# Designing a minibinder against a Croceicoccus DUF192 protein

The target was a DUF192 domain-containing protein from Croceicoccus.

Target sequence: MISLKTGAFPLAVAGSMLLGLGASACTQAEAPATSAAEAEASVIHPVSGLPVVPLTITSGGKDILFDVEYTTDAKSEMKGLMFRQSLGPNEGMIFPNEVMSPGAPPAPRSFWMKNTVIPLDLIFIAPDSTIESIAANAEPYSLDPIASQGAVIGVLEIAGGRAAELGLQPGDKIAWEKP

Starting binder: MSEEDFEYYEEIIEELFDMFFEAYEKGNEALMEFLRQYARRILNELDEEDREALIESAREHDEYFKKKFGVSFIPR

Structure prediction before any mutation:
């Protein structure tokens, strides 16, 4: 009849040691989440000067996280990834139609590889925020237009071959944060 | 729009015009249509005053080309 077991444990749970440790854990709660959010929200790409935002592709029931440069005007959209020497495996550039034409309905898009020195995968994004089509390994320097199949809300450019490595396909979901 | 920004867009439009001319010479109708749509997209982002000024800056070149070859690049 160790009344200590039944009474003492409730009293020990009420003891400041468990609450004290809980309070101590609360004092560290700021660092991981706050730092991650601040870093993502405040990041400016050193080459383009564009905001870098989180983008998530959901494929095969898994979330794949990207950090993408966000085009903000006609200048940044026209420049795109021209002269970019490399992209990391989870890096890219998002070209939202809303930026250039706020409130306009979804529309077909065409892109090219003018002055683009690395191969890219061009991922066209349907109005329902799913991949409409993928133009894989677009040829560096090519002036041949690469078009969506229908109306889109944006285009994501990533390193050439990366879509295949990840097993991305039409119907996979894409979502990104605005800067 | 600043003078630097206007000159930047002016240089782009001139480059697009040169590419359109080359596409026309090669019979590349897909590239011709792409270049017109690309220029229209740029112009539609600008306010009316800047858009009109940019079109006017390229008008003489486009009119010369239209007169010479019967095709025009600059959208209306």
């Amino acid at each position: 009849m160790i009344s200590l077991k039944t009474g003492a444990f409730p009293l020990a749970v009420a003891g400041s040691m468990l609450l004290g440790l809980g309070a101590s854990a609360c004092t560290q709660a700021e660092a991981p989440a706050t730092s991650a959010a601040e870093a993502e929200a405040s990041v400016i790409h050193p080459v383009s000067g564009l905001p870098v935002v989180p983008l998530t592709i959901t494929s095969g029931g898994k979330d794949i996280l990207f950090d993408v440069e966000y085009t903000t005007d006609a200048k940044s959209e026209m420049k795109g990834l021209m002269f970019r020497q490399s992209l990391g495996p989870n890096e890219g550039m998002i070209f939202p139609n809303e930026v250039m034409s706020p409130g306009a309905p979804p529309a077909p898009r065409s892109f090219w590889m003018k002055n683009t020195v690395i191969p890219l995968d061009l991922i066209f994004i349907a109005p329902d925020s799913t991949i409409e089509s993928i133009a894989a390994n677009a040829e560096p320097y090519s002036l041949d237009p690469i078009a969506s199949q229908g109306a889109v809300i944006g285009v994501l450019e990533i390193a050439g071959g990366r879509a295949a490595e990840l097993g991305l396909q039409p119907g996979d979901k894409i979502a990104w944060e605005k800067p | 729009m600043s003078e630097e920004d206007f000159e930047y867009y002016e240089e782009i439009i001139e480059e697009l015009f040169d590419m359109f001319f080359e596409a026309y010479e090669k019979g590349n109708e897909a590239l011709m249509e792409f270049l017109r749509q690309y220029a229209r997209r740029i112009l539609n982002e600008l306010d009316e005053e800047d858009r009109e000024a940019l079109i006017e800056s390229a008008r003489e070149h486009d009119e010369y080309f239209k007169k010479k070859f019967g095709v025009s690049f600059i959208p209306r």

All structures and binding outcomes here were computed, not measured in the lab.

## Helix 1 and target W112

The first candidate was M19I, in the binder's first helix, where methionine lay against target W112, K114 and L143. Predicted affinity was raised, and this became the parent sequence. I19 kept W112 and K114 but let go of L143, while binder L31 gained target P145. A stiffer hydrophobic side chain may have settled better against the tryptophan.

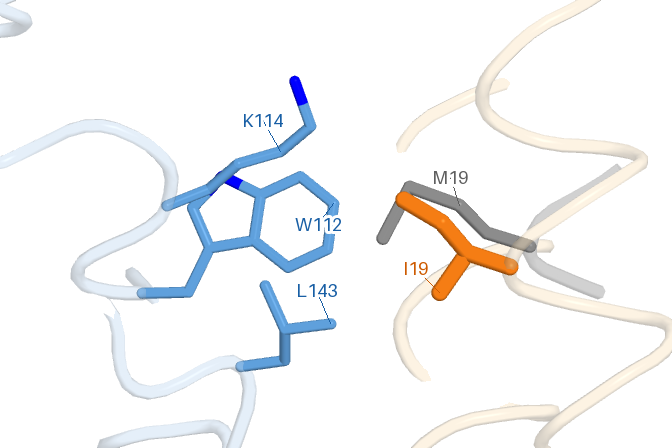
M19I beside target W112, K114 and L143, with the old side chain gray, the new one orange and target residues blue. Each close-up shows one of several predicted models, with close polar atoms joined by dashes; only those that persist from model to model count as bonds in the text.

Y8H+L16K+I19A altered three helix 1 residues that had touched target K75, W112, and W112 with K114, respectively. Modelled binding appeared greatly diminished, and no reliable pose emerged. Stripping hydrophobic cover from the tryptophan was a plausible cause, though the three effects could not be separated.

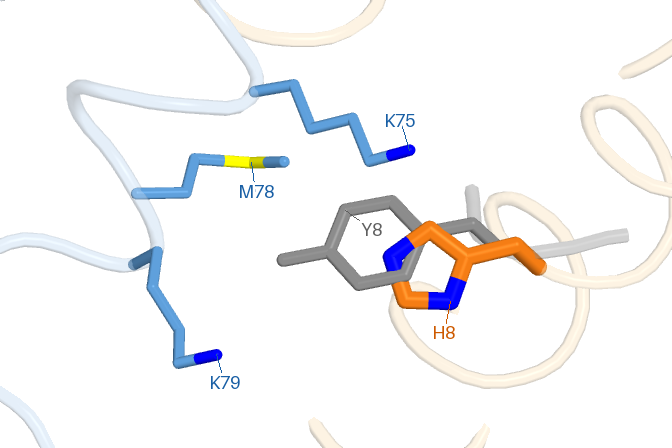
Y8H, overlaid on the parent's pose, near target K75, M78 and K79.

## Helix 2, from target P145 to E77

A30R replaced a helix 2 alanine that only grazed target P145. The model estimated that it boosted binding, and it was kept. R30 hydrogen-bonded to the backbone of P145, so the longer polar side chain probably helped by reaching a loop that alanine hardly could.

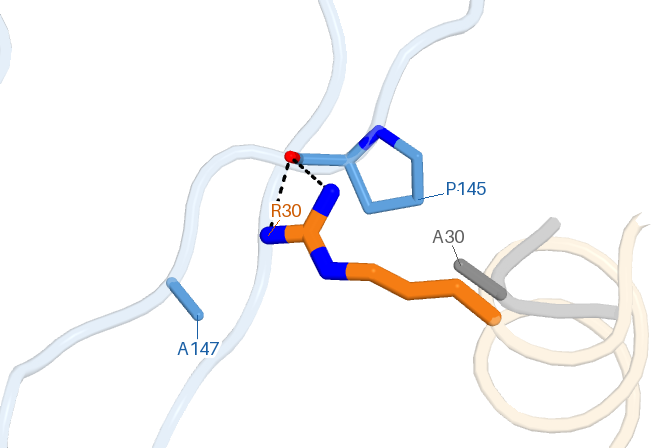
A30R near target P145 and A147.

R30E+Y38R+R41Y changed that arginine along with binder Y38, which rested on target M78 and W112, and binder R41, which formed a salt bridge with target E77 and lay against M100 and R109. Against the parent sequence, the prediction was far worse. Y41 touched target M78 and M100 and hydrogen-bonded to R109, but the salt bridge was gone, as was the bond to P145. R38 kept its predecessor's partners while placing a charge between them. Any of these could have been costly.

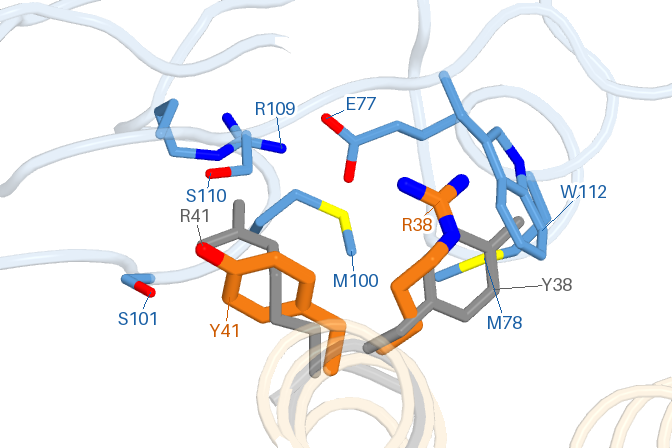
R41Y and Y38R among target E77, M78, M100, R109 and W112, with the old binder overlaid on the new pose.

## Around the target helix from A74 to K79

D5E+I19Q+R41K+E45Q involved the binder's salt bridges from D5 to target K75 and from R41 to E77, the packing of I19 on W112 and K114, and E45, which touched M100 and hydrogen-bonded to the A74 backbone. Predicted binding dropped sharply, leaving no dependable pose. Polar glutamine beside W112 was one suspect, but even the charge-preserving changes altered reach and geometry.

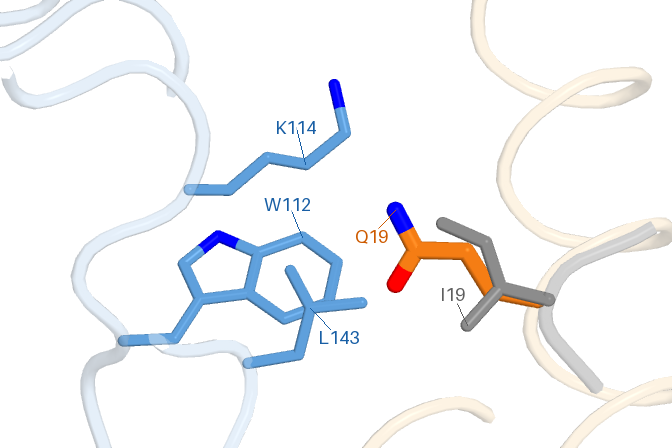
I19Q, overlaid on the parent's pose, beside target W112, K114 and L143.

Next came Y8F+Y38M+E45S+K68E. Binder Y8 had touched target K75, Y38 had covered M78 and W112, and E45 had met A74 and M100, while K68 in helix 3 had no stable partner. Computed affinity was raised, and all four changes went forward. F8 spread across target K75, M78 and K79, M38 held both of the tyrosine's partners, and S45 kept only M100. Binder Y9 traded M78 for A74 and a hydrogen bond to the K75 backbone. Better nonpolar packing around M78 may have helped, but no single change could be credited.

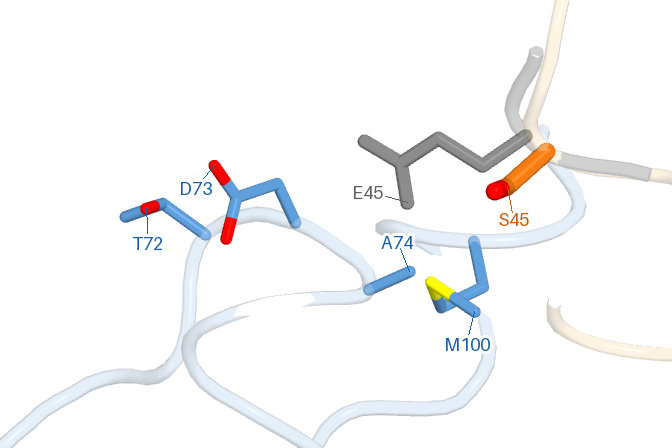
E45S near target T72, D73, A74 and M100.

Y9L then replaced that tyrosine, which lay along target A74 and K75. With this change, predicted binding appeared much diminished, and the binder could not be placed with confidence. Leucine could not supply the side-chain hydrogen bond, which this particular parent sequence may have relied on.

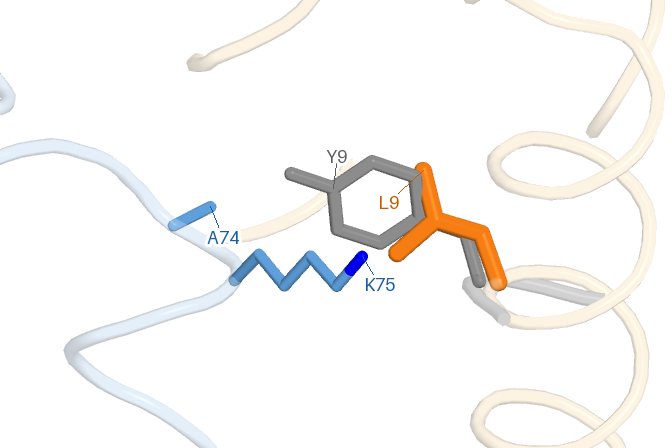
Y9L, overlaid on the parent's pose, beside target A74 and K75.

M38V shortened the binder residue spanning target M78 and W112. The model estimated a large loss of binding and gave no trustworthy pose. Tyrosine and methionine had both bridged this gap; valine, short and branched near the backbone, probably could not, and it also suits helices less well.

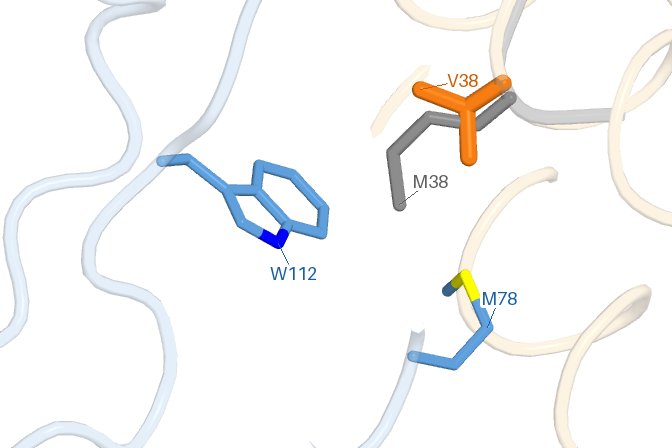
M38V, overlaid on the parent's pose, near target M78 and W112.

M38E+R41H+S45E changed the same methionine, the arginine paired with target E77, and the serine touching target M100. The computed result was far worse than the parent sequence, without a credible pose. A carboxylate between hydrophobic residues and the loss of a dependable positive charge near E77 were both likely liabilities.

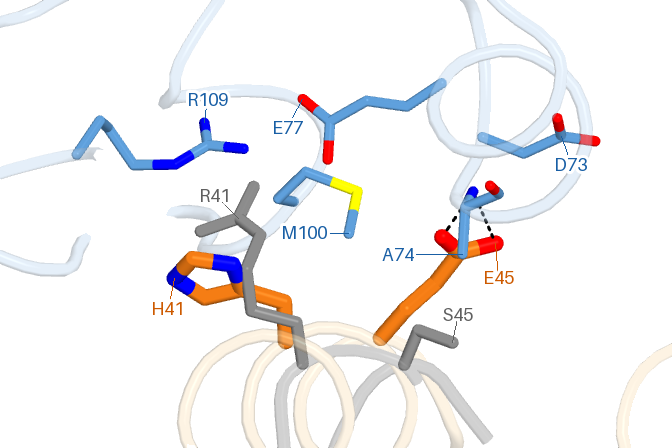
R41H and S45E near target D73, A74, E77, M100 and R109.

## The W112 and P145 loops

I19F put a ring where the binder's isoleucine met target W112 and K114. Predicted binding dropped. F19 retained both partners and added target L143, but the pose shifted. The extra bulk may have displaced the binder: as with methionine here, reaching L143 did not guarantee a better fit.

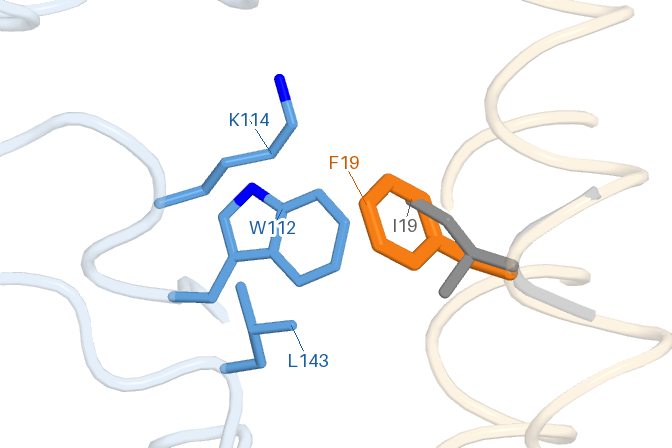
I19F beside target W112, K114 and L143, with the old binder overlaid on the new pose.

R30Y replaced the arginine that lay on target P145 and hydrogen-bonded to its backbone. Modelled affinity was lowered. Y30 still touched the proline, but the bond disappeared and the binder moved. The rigid ring may have fitted this edge poorly, and the lost bond need not have been the cause.

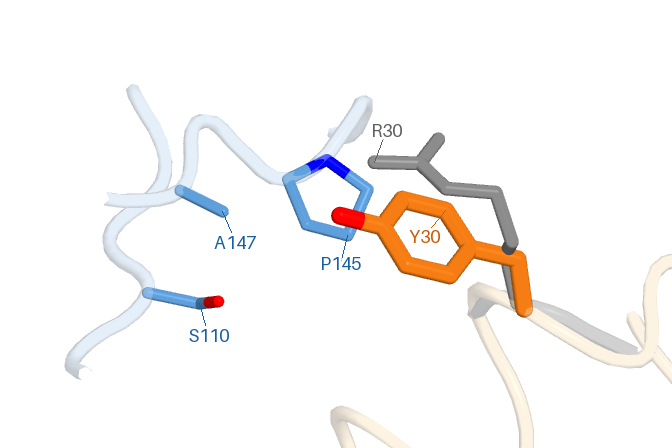
R30Y near target S110, P145 and A147, with the old binder overlaid on the new pose.

## The face of helix 1 and the P145 edge

Y9L+L16M+F65L combined changes at binder Y9, still bonded to the target K75 backbone and touching A74, at L16, which rested on target W112, and at F65, which had no lasting target contact. Predicted binding appeared enhanced, making this the parent sequence. In a shifted pose, L9 met target A74 and M78, M16 only brushed W112, and I19 reached L143. Binder D5 lost its salt bridge to K75, and L31 left W112. Since Y9L alone had fared so badly, one or both companions presumably let the binder accommodate it, though the contacts did not show how.

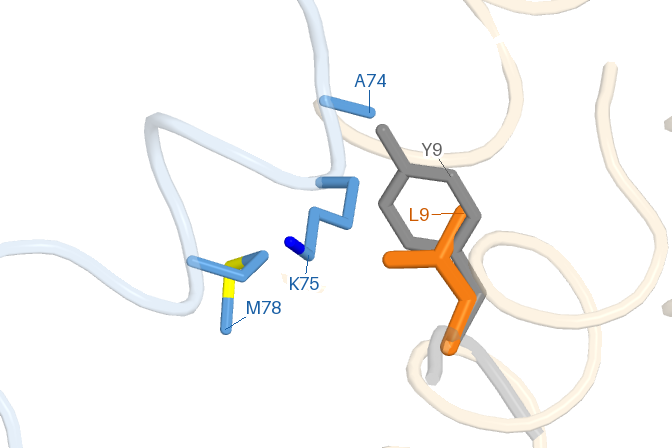
Y9L beside target A74, K75 and M78, with the old binder overlaid on the new pose.

L9A+M38I+S45Y altered the binder's contacts with target A74 and M78, with M78 and W112, and with M100, respectively. The model estimated greatly diminished binding, and no convincing pose was found. Alanine offered less cover for M78, isoleucine shared valine's branching, and tyrosine might have crowded M100; their separate costs were unknown.

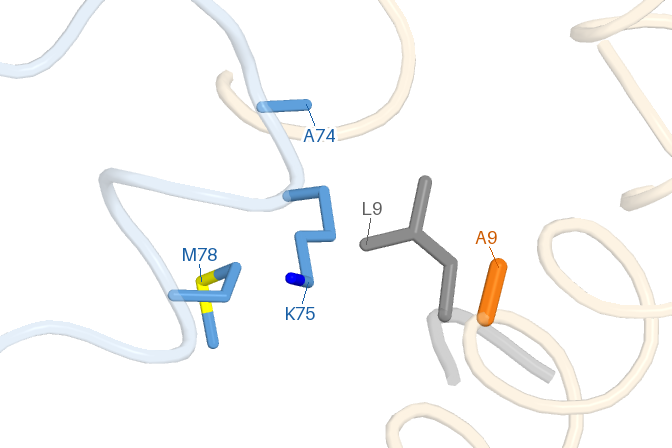
L9A, overlaid on the parent's pose, near target A74, K75 and M78.

In I12L+F17M+A58V, only binder I12 had consistently approached the target, grazing M78, M82 and K114. The prediction was better than for the parent sequence, and the changes were retained. L12 packed against target M78 and K114, while M17 and V58 still made no stable contact. Binder D5 recovered its K75 salt bridge, L9 gained K75, and M16 settled onto W112. Leucine's shape may have seated helix 1 more snugly, although the other two changes could have acted through the binder's fold.

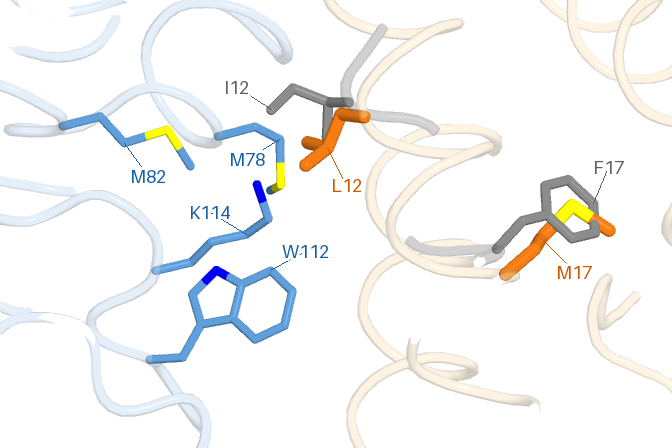
I12L and F17M, shown with target M78, M82, W112 and K114.

R30N shortened the side chain bonded to the target P145 backbone. Predicted binding stayed about level, and the parent sequence kept its arginine. N30 scarcely reached the proline, suggesting that the hydrogen bond was dispensable, at least by this stage.

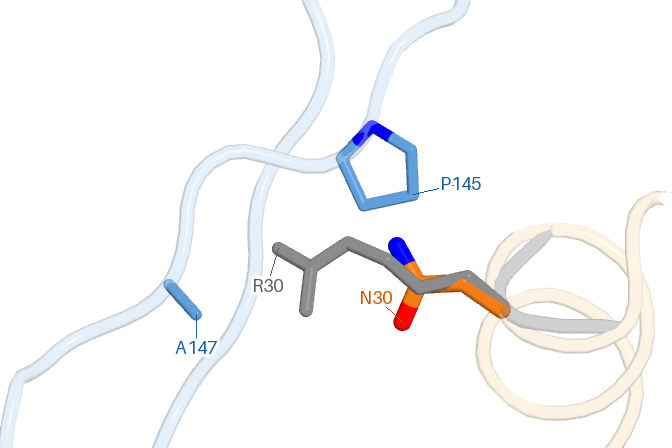
R30N near target P145 and A147.

## The whole interface

The best design came from the I12L+F17M+A58V candidate and also carried Y8F+Y9L+L16M+M19I+A30R+Y38M+E45S+F65L+K68E. It was predicted to bind far better than the starting binder, with a confidently modelled interface.

Final binder: MSEEDFEFLEELIEEMMDIFFEAYEKGNERLMEFLRQMARRILNSLDEEDREALIESVREHDEYLKKEFGVSFIPR

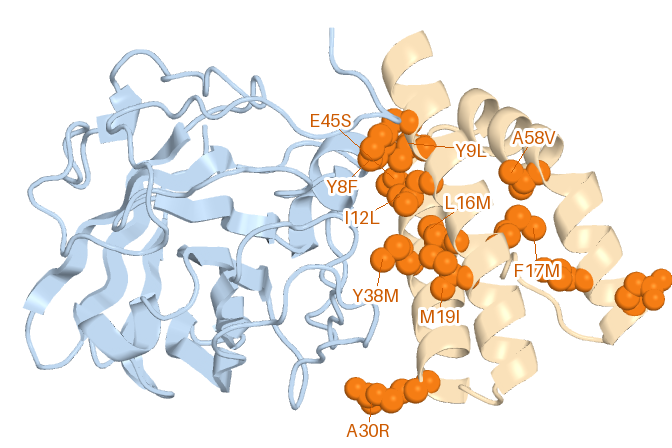
The final complex, with the target pale blue, the binder pale orange and side chains that differ from the start as orange spheres.

The predictions favored hydrophobic cover over target M78 and W112. Binder F8, L9, L12 and I42 surrounded the methionine; M16, I19, F34 and L35 met the tryptophan; and M38 spanned both. Shape mattered, with a long, uncharged side chain preferred at binder position 38 and isoleucine over methionine or phenylalanine at 19. Leucine at 9 was favored only with accompanying changes.

Around this core, the best model paired binder D5, E15 and R41 with target K75, K114 and E77. The first two pairs were never tested in isolation, and R41 was only replaced alongside other changes, always with a large predicted loss. Small S45 sufficed beside target M100, and arginine or asparagine suited binder position 30. The predictions argued against valine at 38 and bulky rings at 19 or 30 and, less directly, against charged or polar residues on the hydrophobic core.